# Designing a minibinder against lumazine synthase

The target was bacterial 6,7-dimethyl-8-ribityllumazine synthase, an enzyme of riboflavin biosynthesis.

Target sequence: MAKVLQGRPRGEGVRVGIACARFNEFITKELLRGCVDELERHGVLPEAITVAWVPGSWELPLVCERLAASEAIDAVIALGCVIRGATAHFDYVAGEAAKGVAAASARTGKPVIFGVLTTDTIEQAVERAGTKAGNKGRDAAVAALEMVDLLEDLPE

The site was largely helical. One target stretch supplied F26, I27, K29, E30 and R33, and another supplied I122, E123, V126 and E127. Strand residue I83 and loop residues N24, G130 and T131 lay alongside.

The starting binder had 68 residues and faced the site with its second and third helices and its C-terminus.

Starting sequence: GEVELLKMSDEEIKELAKEFVKEQIDDDDEEELERRMELLFHALLYKREQGENNPEAFLEKFKEILNR

This is the structural model for those sequences.
Amino acid sequence: MAKVLQGRPRGEGVRVGIACARFNEFITKELLRGCVDELERHGVLPEAITVAWVPGSWELPLVCERLAASEAIDAVIALGCVIRGATAHFDYVAGEAAKGVAAASARTGKPVIFGVLTTDTIEQAVERAGTKAGNKGRDAAVAALEMVDLLEDLPE
Amino acid sequence: GEVELLKMSDEEIKELAKEFVKEQIDDDDEEELERRMELLFHALLYKREQGENNPEAFLEKFKEILNR
Repeated sequence: MAKVLQGRPRGEGVRVGIACARFNEFITKELLRGCVDELERHGVLPEAITVAWVPGSWELPLVCERLAASEAIDAVIALGCVIRGATAHFDYVAGEAAKGVAAASARTGKPVIFGVLTTDTIEQAVERAGTKAGNKGRDAAVAALEMVDLLEDLPE
Repeated sequence: GEVELLKMSDEEIKELAKEFVKEQIDDDDEEELERRMELLFHALLYKREQGENNPEAFLEKFKEILNR
């Protein structure tokens, strides 16, 4: 029978860094609210959560890598909102944020969760910021905790 | 319709959002109501900044989002 490893989202003793983009703040503040609430519901202490605000999603990779490299941080969550058609920068910002967040995770060996909304419309962003379609920040919190737990069980 | 976002001040748009949410949603949770009004307010500001003058289609979609 195959050995199956699966993390559980347990927050006790976990220290989490959050990089949150200010661009489209009326959305990203809701992502942050959901993210922090979900972490706390799973046992992460308020004092174990570090939040860093950055100007936009372009700046997320730098801060995520710095947080993930810290011996005081077990997992990192990137939060942001990029809406197509808002500026000429959509493809660059969304793509570079995603690539940079993934690279930060690979380089540090820690979970760095991409909790950035990349949507075609403002309606889609609103739906995913704590209304009917849930909150991507909550989902990112659960994913971060699950990955911390999984990595502890993975063979070296 | 009657609503012309490009001719409205921030305060006028804020009042529009406030009245719209209160009229369309029967919710006793004051904090949740305030969050919904603030979301709509900023979404309308966003639409105005994109040059959209008539928000009617957007408001109908927003009503559906809030009531699901």

All structures and effects on binding described here were computed, not measured. Each trial mutated the working design, meaning the best binder so far, and was compared with it. Mutations always refer to the binder.

## Trial 1: A43R

Binder A43, in helix 2, grazed target F26 and I122. Replacing it with arginine was predicted to impair binding severely, and the mutation was dropped. The variant could not be placed reliably on the target. A long, charged side chain probably had no room against these hydrophobic residues.

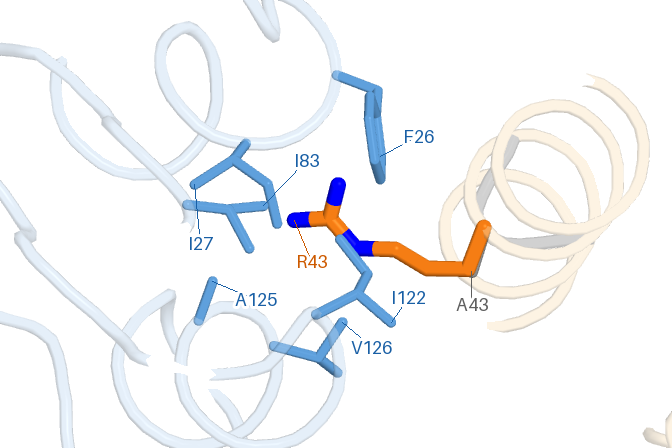
A43R overlaid on the earlier design's pose near target F26, I122 and V126, with the old side chain gray, the new one orange and target residues blue. Here and below, any dashes link polar atoms that lie close in one sampled model; the description keeps to bonds found in a majority of the models.

## Trial 2: L66M

In helix 3, binder L66 made only light contact with target K132. Methionine was computed to be favorable, and L66M entered the working design. M66 brushed target V126 and T131 instead. Its flexible, unbranched chain may have settled more easily here, although such faint contacts offered only a partial explanation.

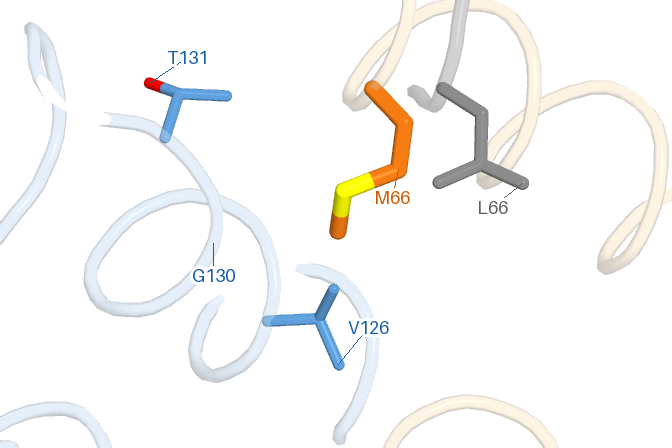
L66M with target V126, G130 and T131.

## Trial 3: R68N

The binder's terminal R68 formed a salt bridge with target E127. With asparagine there, the score was essentially unchanged, so arginine stayed. N68 had no such bridge and merely skimmed target K132. An ion pair at a chain end, where it competes with water, may have been worth little.

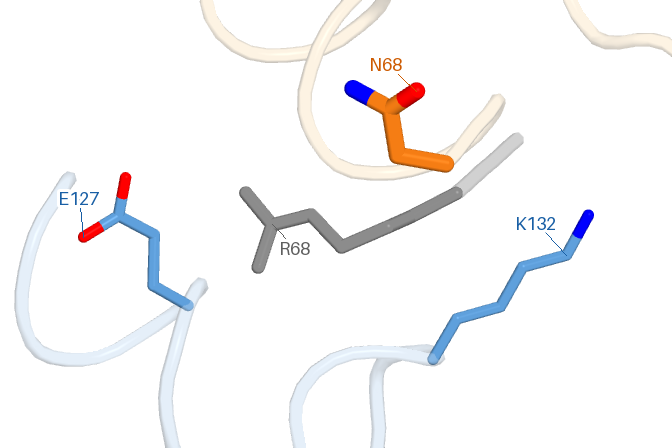
R68N with target E127 and K132.

## Trial 4: K61A

Binder K61 in helix 3 lay loosely against target E123 and E127. The alanine variant was inferior by the score and was set aside. A61 kept only a slight touch on E123. Even without a salt bridge, lysine's positive charge probably complemented the two glutamates.

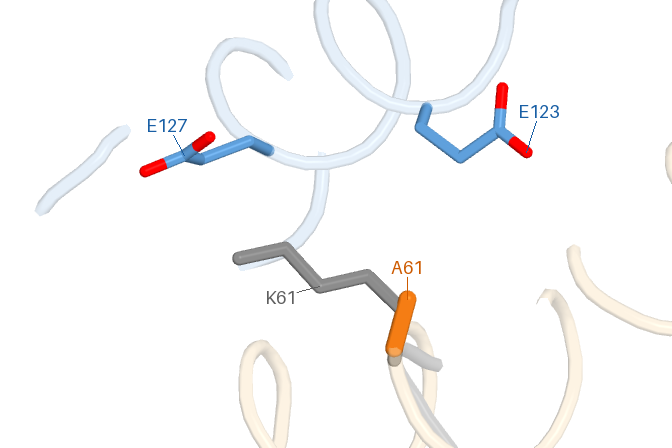
K61A with target E123 and E127.

## Trial 5: L39Q

From helix 2, binder L39 packed against target F26 and V126. Glutamine was computed to be strongly unfavorable, and leucine was retained. Q39 made only glancing contacts with target F26, E30 and A129. A polar amide was likely a poor substitute for leucine between two nonpolar side chains.

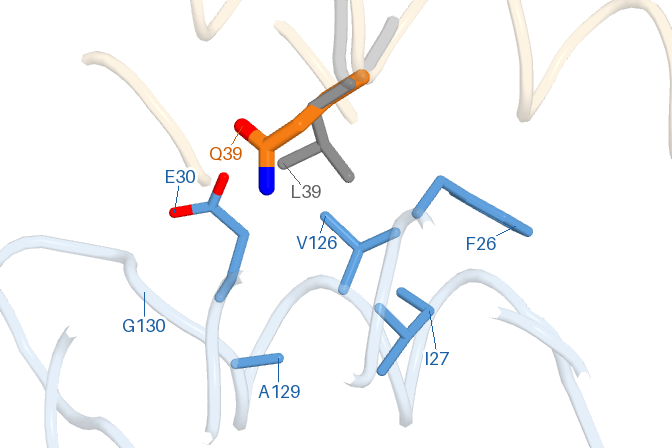
L39Q with target F26, E30, V126 and A129.

## Trial 6: K47I

Binder K47, also in helix 2, formed a salt bridge with target E123. The change to isoleucine was predicted to improve binding and was carried forward. I47 packed against target I122, and binder F58 gained contact with that same residue. Covering this hydrophobic side chain apparently outweighed the lost ion pair.

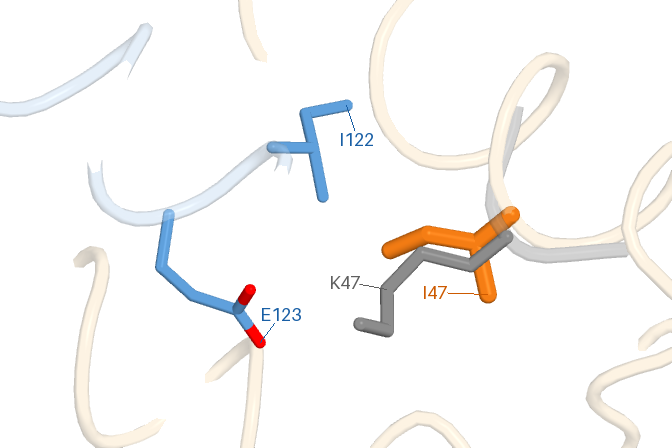
K47I with target I122 and E123.

## Trial 7: I65L

Binder I65 in helix 3 rested on target E127 and T131. Leucine made no appreciable difference to the score, and the working design kept isoleucine. L65 still packed against E127, though no longer against T131. In this background, either isomer seemed to cover enough of the surface.

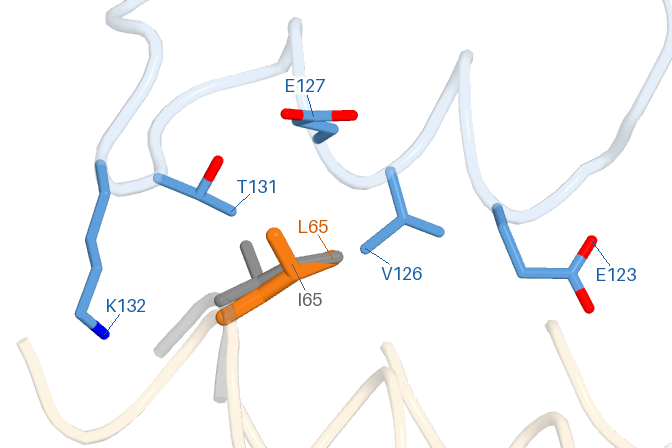
I65L with target E127, T131 and their neighbors.

## Trial 8: D26K, H42Q, A43S and I47L

Binder D26 sat in a loop with no lasting target contact. In helix 2, H42 packed against target F26, A43 grazed target F26 and I122, and I47 lay on I122. The four mutations together were superior by the score, and all were adopted.

Binder K26 still made no lasting contact, while Q42 and L47 kept their predecessors' partners. S43 added a light touch on target V126, which binder F58 now also packed against. Snugger packing around V126 may have helped, but no single mutation could be credited.

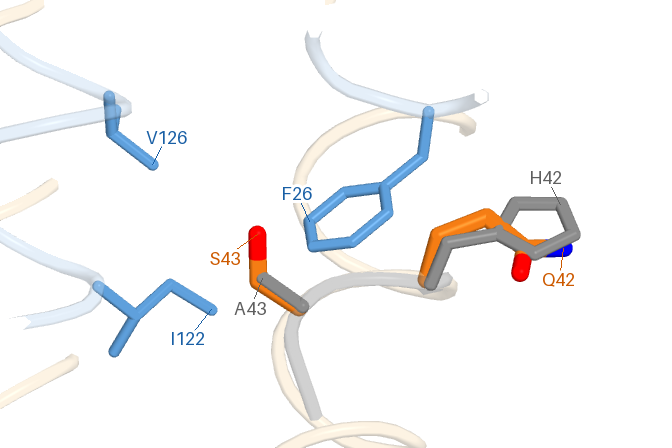
A43S and H42Q with target F26, I122 and V126.

## Trial 9: R36K and Y46R

In helix 2, binder R36 hydrogen-bonded to the backbone of target G130 but lay near the like charge of target R33. Binder Y46 packed against target F26, I83 and I122. The pair of mutations was computed to be roughly neutral and was not kept.

K36 had no persistent target contact. R46 hydrogen-bonded to target N24 and still packed against F26 and I122, but not I83. Binder R35 gained a salt bridge with target E30 and a hydrogen bond to the G130 backbone. Packing on target V126 was gained by binder L39 and lost by F58. These gains and losses may have cancelled.

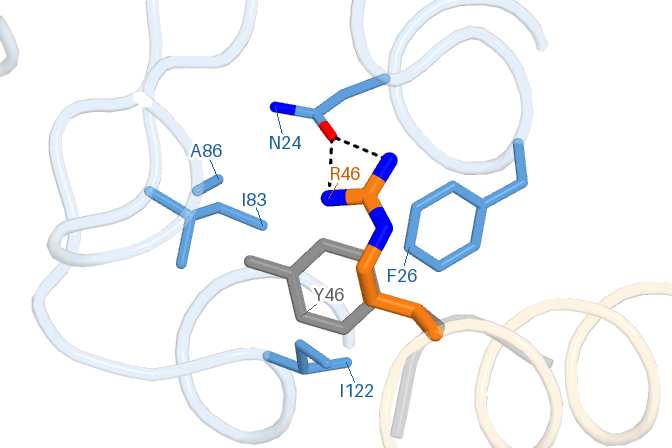
Y46R with target N24, F26, I83 and I122.

## Trial 10: E4D

Binder E4, in a loop near the N-terminus, had no stable contact with the target. Shortening it to aspartate left predicted binding about the same, and E4 remained. D4 made no stable contact either, so little was likely to change when the charge was conserved.

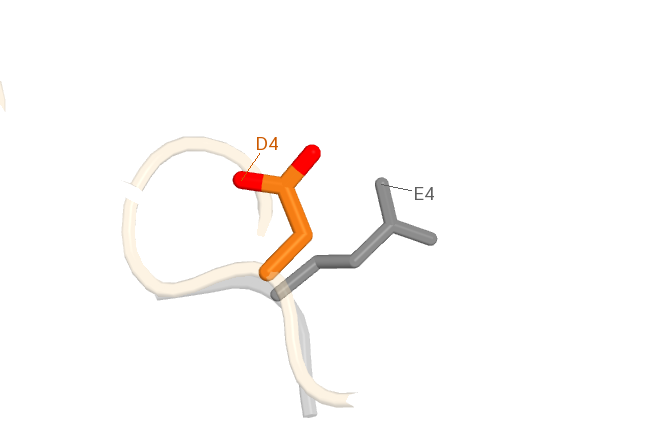
E4D, with no target residue close enough to draw.

## Trial 11: K18E and R36K

Binder K18 in helix 1 had no lasting target contact, and R36 still bonded to the backbone of target G130 close to target R33. This combination was predicted to improve binding and became part of the working design.

Neither E18 nor K36 held a persistent contact. As in trial 9, binder R35 gained a salt bridge with target E30 and a hydrogen bond to the G130 backbone. Binder M66 also packed against target T131. Since both trials shared R36K, it plausibly freed G130 for R35 and eased repulsion from R33, although a contribution from K18E could not be excluded.

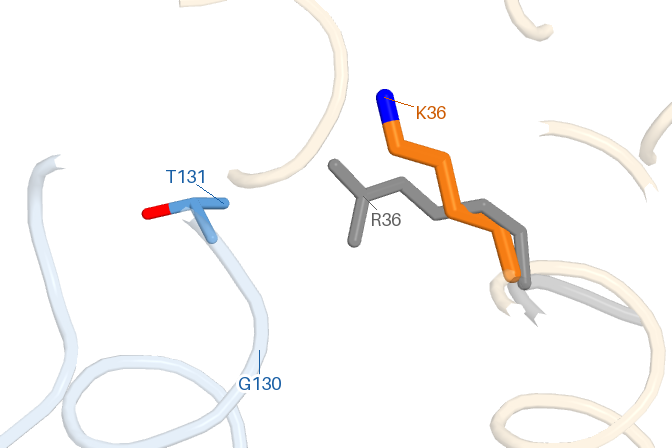
R36K with target G130 and T131.

## Trial 12: L39I

Binder L39 now lightly touched target F26, I27, V126 and G130. Its isomer isoleucine was computed to be unfavorable and was rejected. I39 packed against target E30 and V126, but binder F58 lost its packing on V126, and M66 its packing on target T131. Branching nearer the backbone may have shifted the neighboring helix. Together with L39Q, this suggested that both shape and hydrophobicity mattered here.

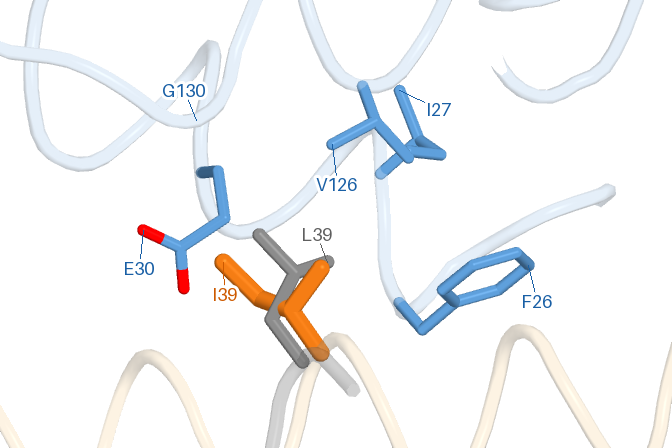
L39I with target F26, I27, E30, V126 and G130.

## Trial 13: R35G and F58M

Binder R35 in helix 2 packed against target E30 and R33, despite sharing the latter's charge. It also paired with E30 and bonded to the target G130 backbone. Binder F58 in helix 3 covered target I122, E123 and V126. The double mutant was far inferior by the score and was discarded.

G35 made no lasting contact, M58 packed against only I122 and E123, and binder M66 lost its packing on target T131. The cost could have come from the missing arginine, the missing ring or glycine's tendency to weaken helices.

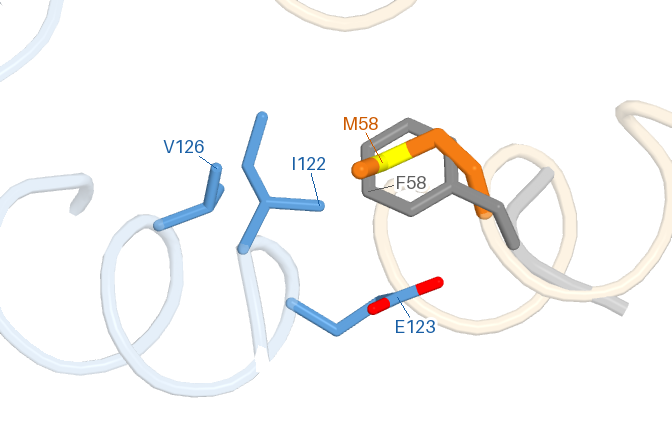
F58M with target I122, E123 and V126.

## Trial 14: F58Y and I65N

Both positions lay in helix 3, with binder F58 spanning target I122, E123 and V126, and I65 resting on target E127. A large impairment of binding was predicted, so neither mutation was kept.

Y58 lost the packing on V126, N65 only brushed target E127 and T131, and binder R68 stopped packing against E127. Binder L39 gained packing on target F26 and V126, evidently without compensating. Added polarity probably loosened the fit of helix 3, though the two effects could not be separated.

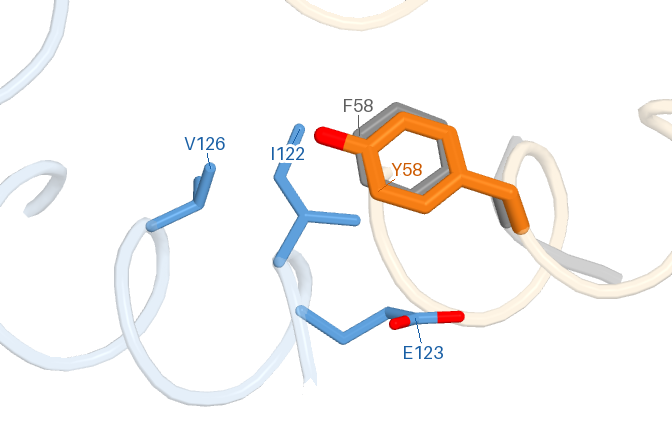
F58Y with target I122, E123 and V126.

## Trial 15: R35K and Y46T

Binder R35 linked target E30 and G130 beside target R33, while Y46 lay across target F26, I83 and I122. Together, the mutations were computed to be highly unfavorable, and the working design stood.

K35 remained near the like charge of R33 without arginine's bonds, and T46 packed against I122 alone. Binder F58 and F62 lost packing on target V126, and M66 on G130, although L39 gained it on F26 and V126. Lysine lacks arginine's multiple spread-out donors and threonine lacks tyrosine's reach, so either could have been responsible.

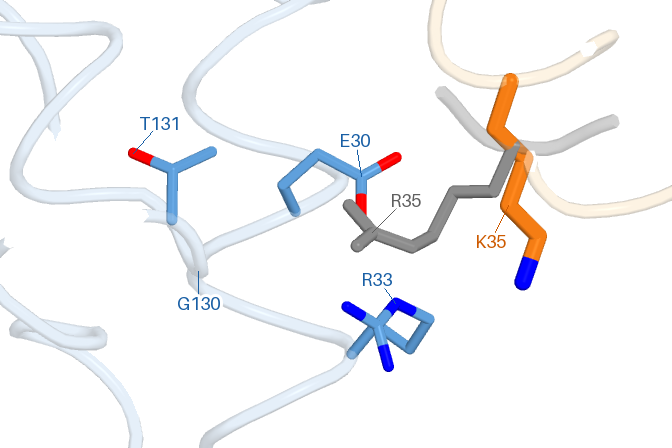
R35K with target E30, R33, G130 and T131.

## Trial 16: Q42I

Binder Q42 packed against the ring of target F26. By the score, isoleucine was inferior, and glutamine stayed. I42 still lay on F26, but binder M66 lost its packing on target T131. The local contacts did not explain the result, though a bulky branch near the backbone might have nudged the binder's position.

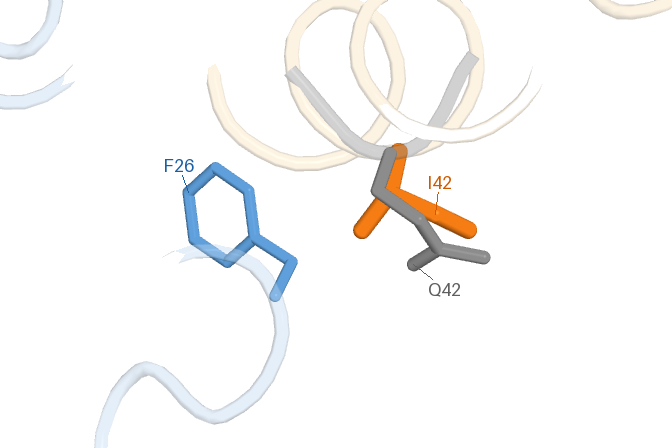
Q42I with target F26.

## Trial 17: L39M and S43W

Binder L39 and S43, one helical turn apart, both lightly touched target F26 and V126. L39 also reached target I27 and G130, and S43 reached I122. The mutations were predicted to impair binding greatly and were abandoned. No dependable bound arrangement emerged. Given A43R, crowding by tryptophan was the likelier cause, but L39M was never tested alone.

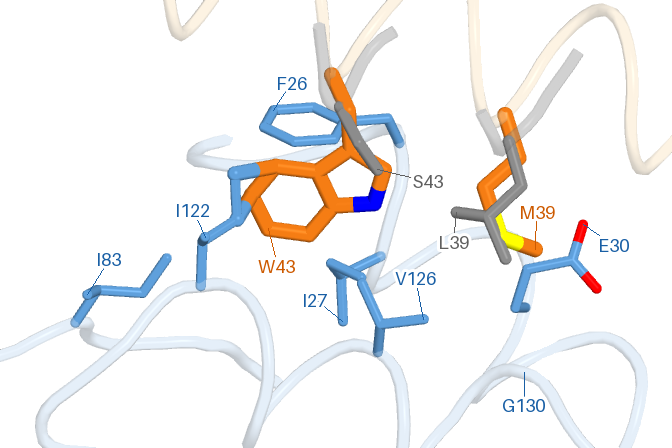
S43W and L39M with target F26, I27, I122, V126 and nearby residues.

## Trial 18: I65L

This mutation returned in a working design that had changed since trial 7, with binder I65 packed against target E127. Here it was computed to be unfavorable, and isoleucine was retained. L65 packed against target V126 as well as E127, but binder M66 lost its packing on target T131, and R68 on E127. The effect of leucine apparently depended on how the surrounding residues were seated.

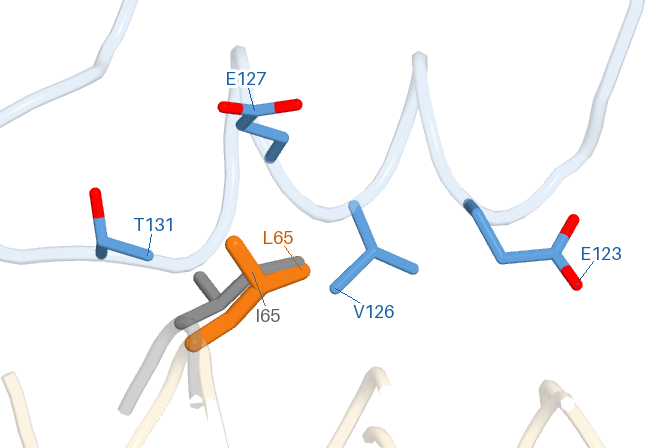
I65L with target E123, V126, E127 and T131.

## Trial 19: Q42H

Binder Q42, lying against target F26, was changed back to the original histidine. The score was about level, and Q42 remained. H42 packed against F26 too, perhaps because an amide and an imidazole both offer a flat face to an aromatic ring. This suggested that H42Q had not been the main source of the gain in trial 8.

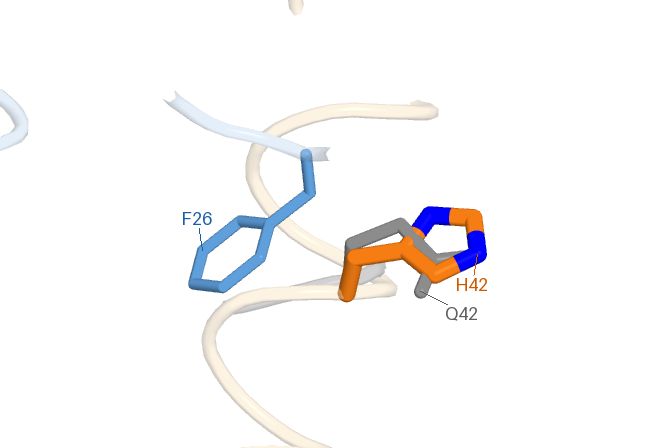
Q42H with target F26.

## The final design

The best design overall came from trial 11 and carried K18E, D26K, R36K, H42Q, A43S, K47L and L66M. It was far superior to the start by the score, and its interface was predicted with confidence.

Final sequence: GEVELLKMSDEEIKELAEEFVKEQIKDDDEEELERKMELLFQSLLYLREQGENNPEAFLEKFKEIMNR

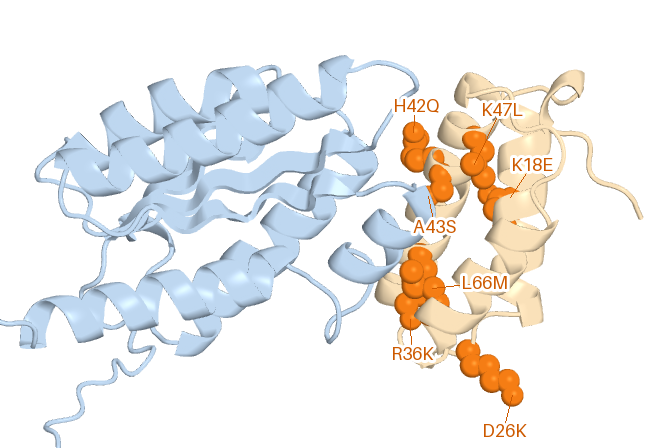
The whole final complex, with the target pale blue, the binder pale orange and side chains that differ from the start shown as orange spheres.

## What this target wants from a binder

The predictions favored close coverage of target F26, I83, I122 and V126. Binder Y46, F58 and F62 supplied aromatic rings, although 46 and 58 were changed only alongside other positions and 62 was never varied. Leucine was preferred at binder 39, leucine or isoleucine suited 47, and glutamine or histidine suited 42. Position 43 appeared to need a small side chain such as alanine or serine.

Around that patch, the predictions favored binder R35 bridging target E30 and the G130 backbone, with lysine beside it at 36. Binder K61 complemented target E123 and E127, I65 lay on E127, and M66 covered target G130 and T131. Binder E32 paired with target R33 but was untested, while the salt bridge from binder R68 seemed dispensable.

The changes to avoid, by these predictions, were bulk at binder 43, glutamine at 39, isoleucine at 39 or 42, and loss of the lysine at 61. Paired mutations that removed R35 or made both 58 and 65 more polar were also strongly disfavored.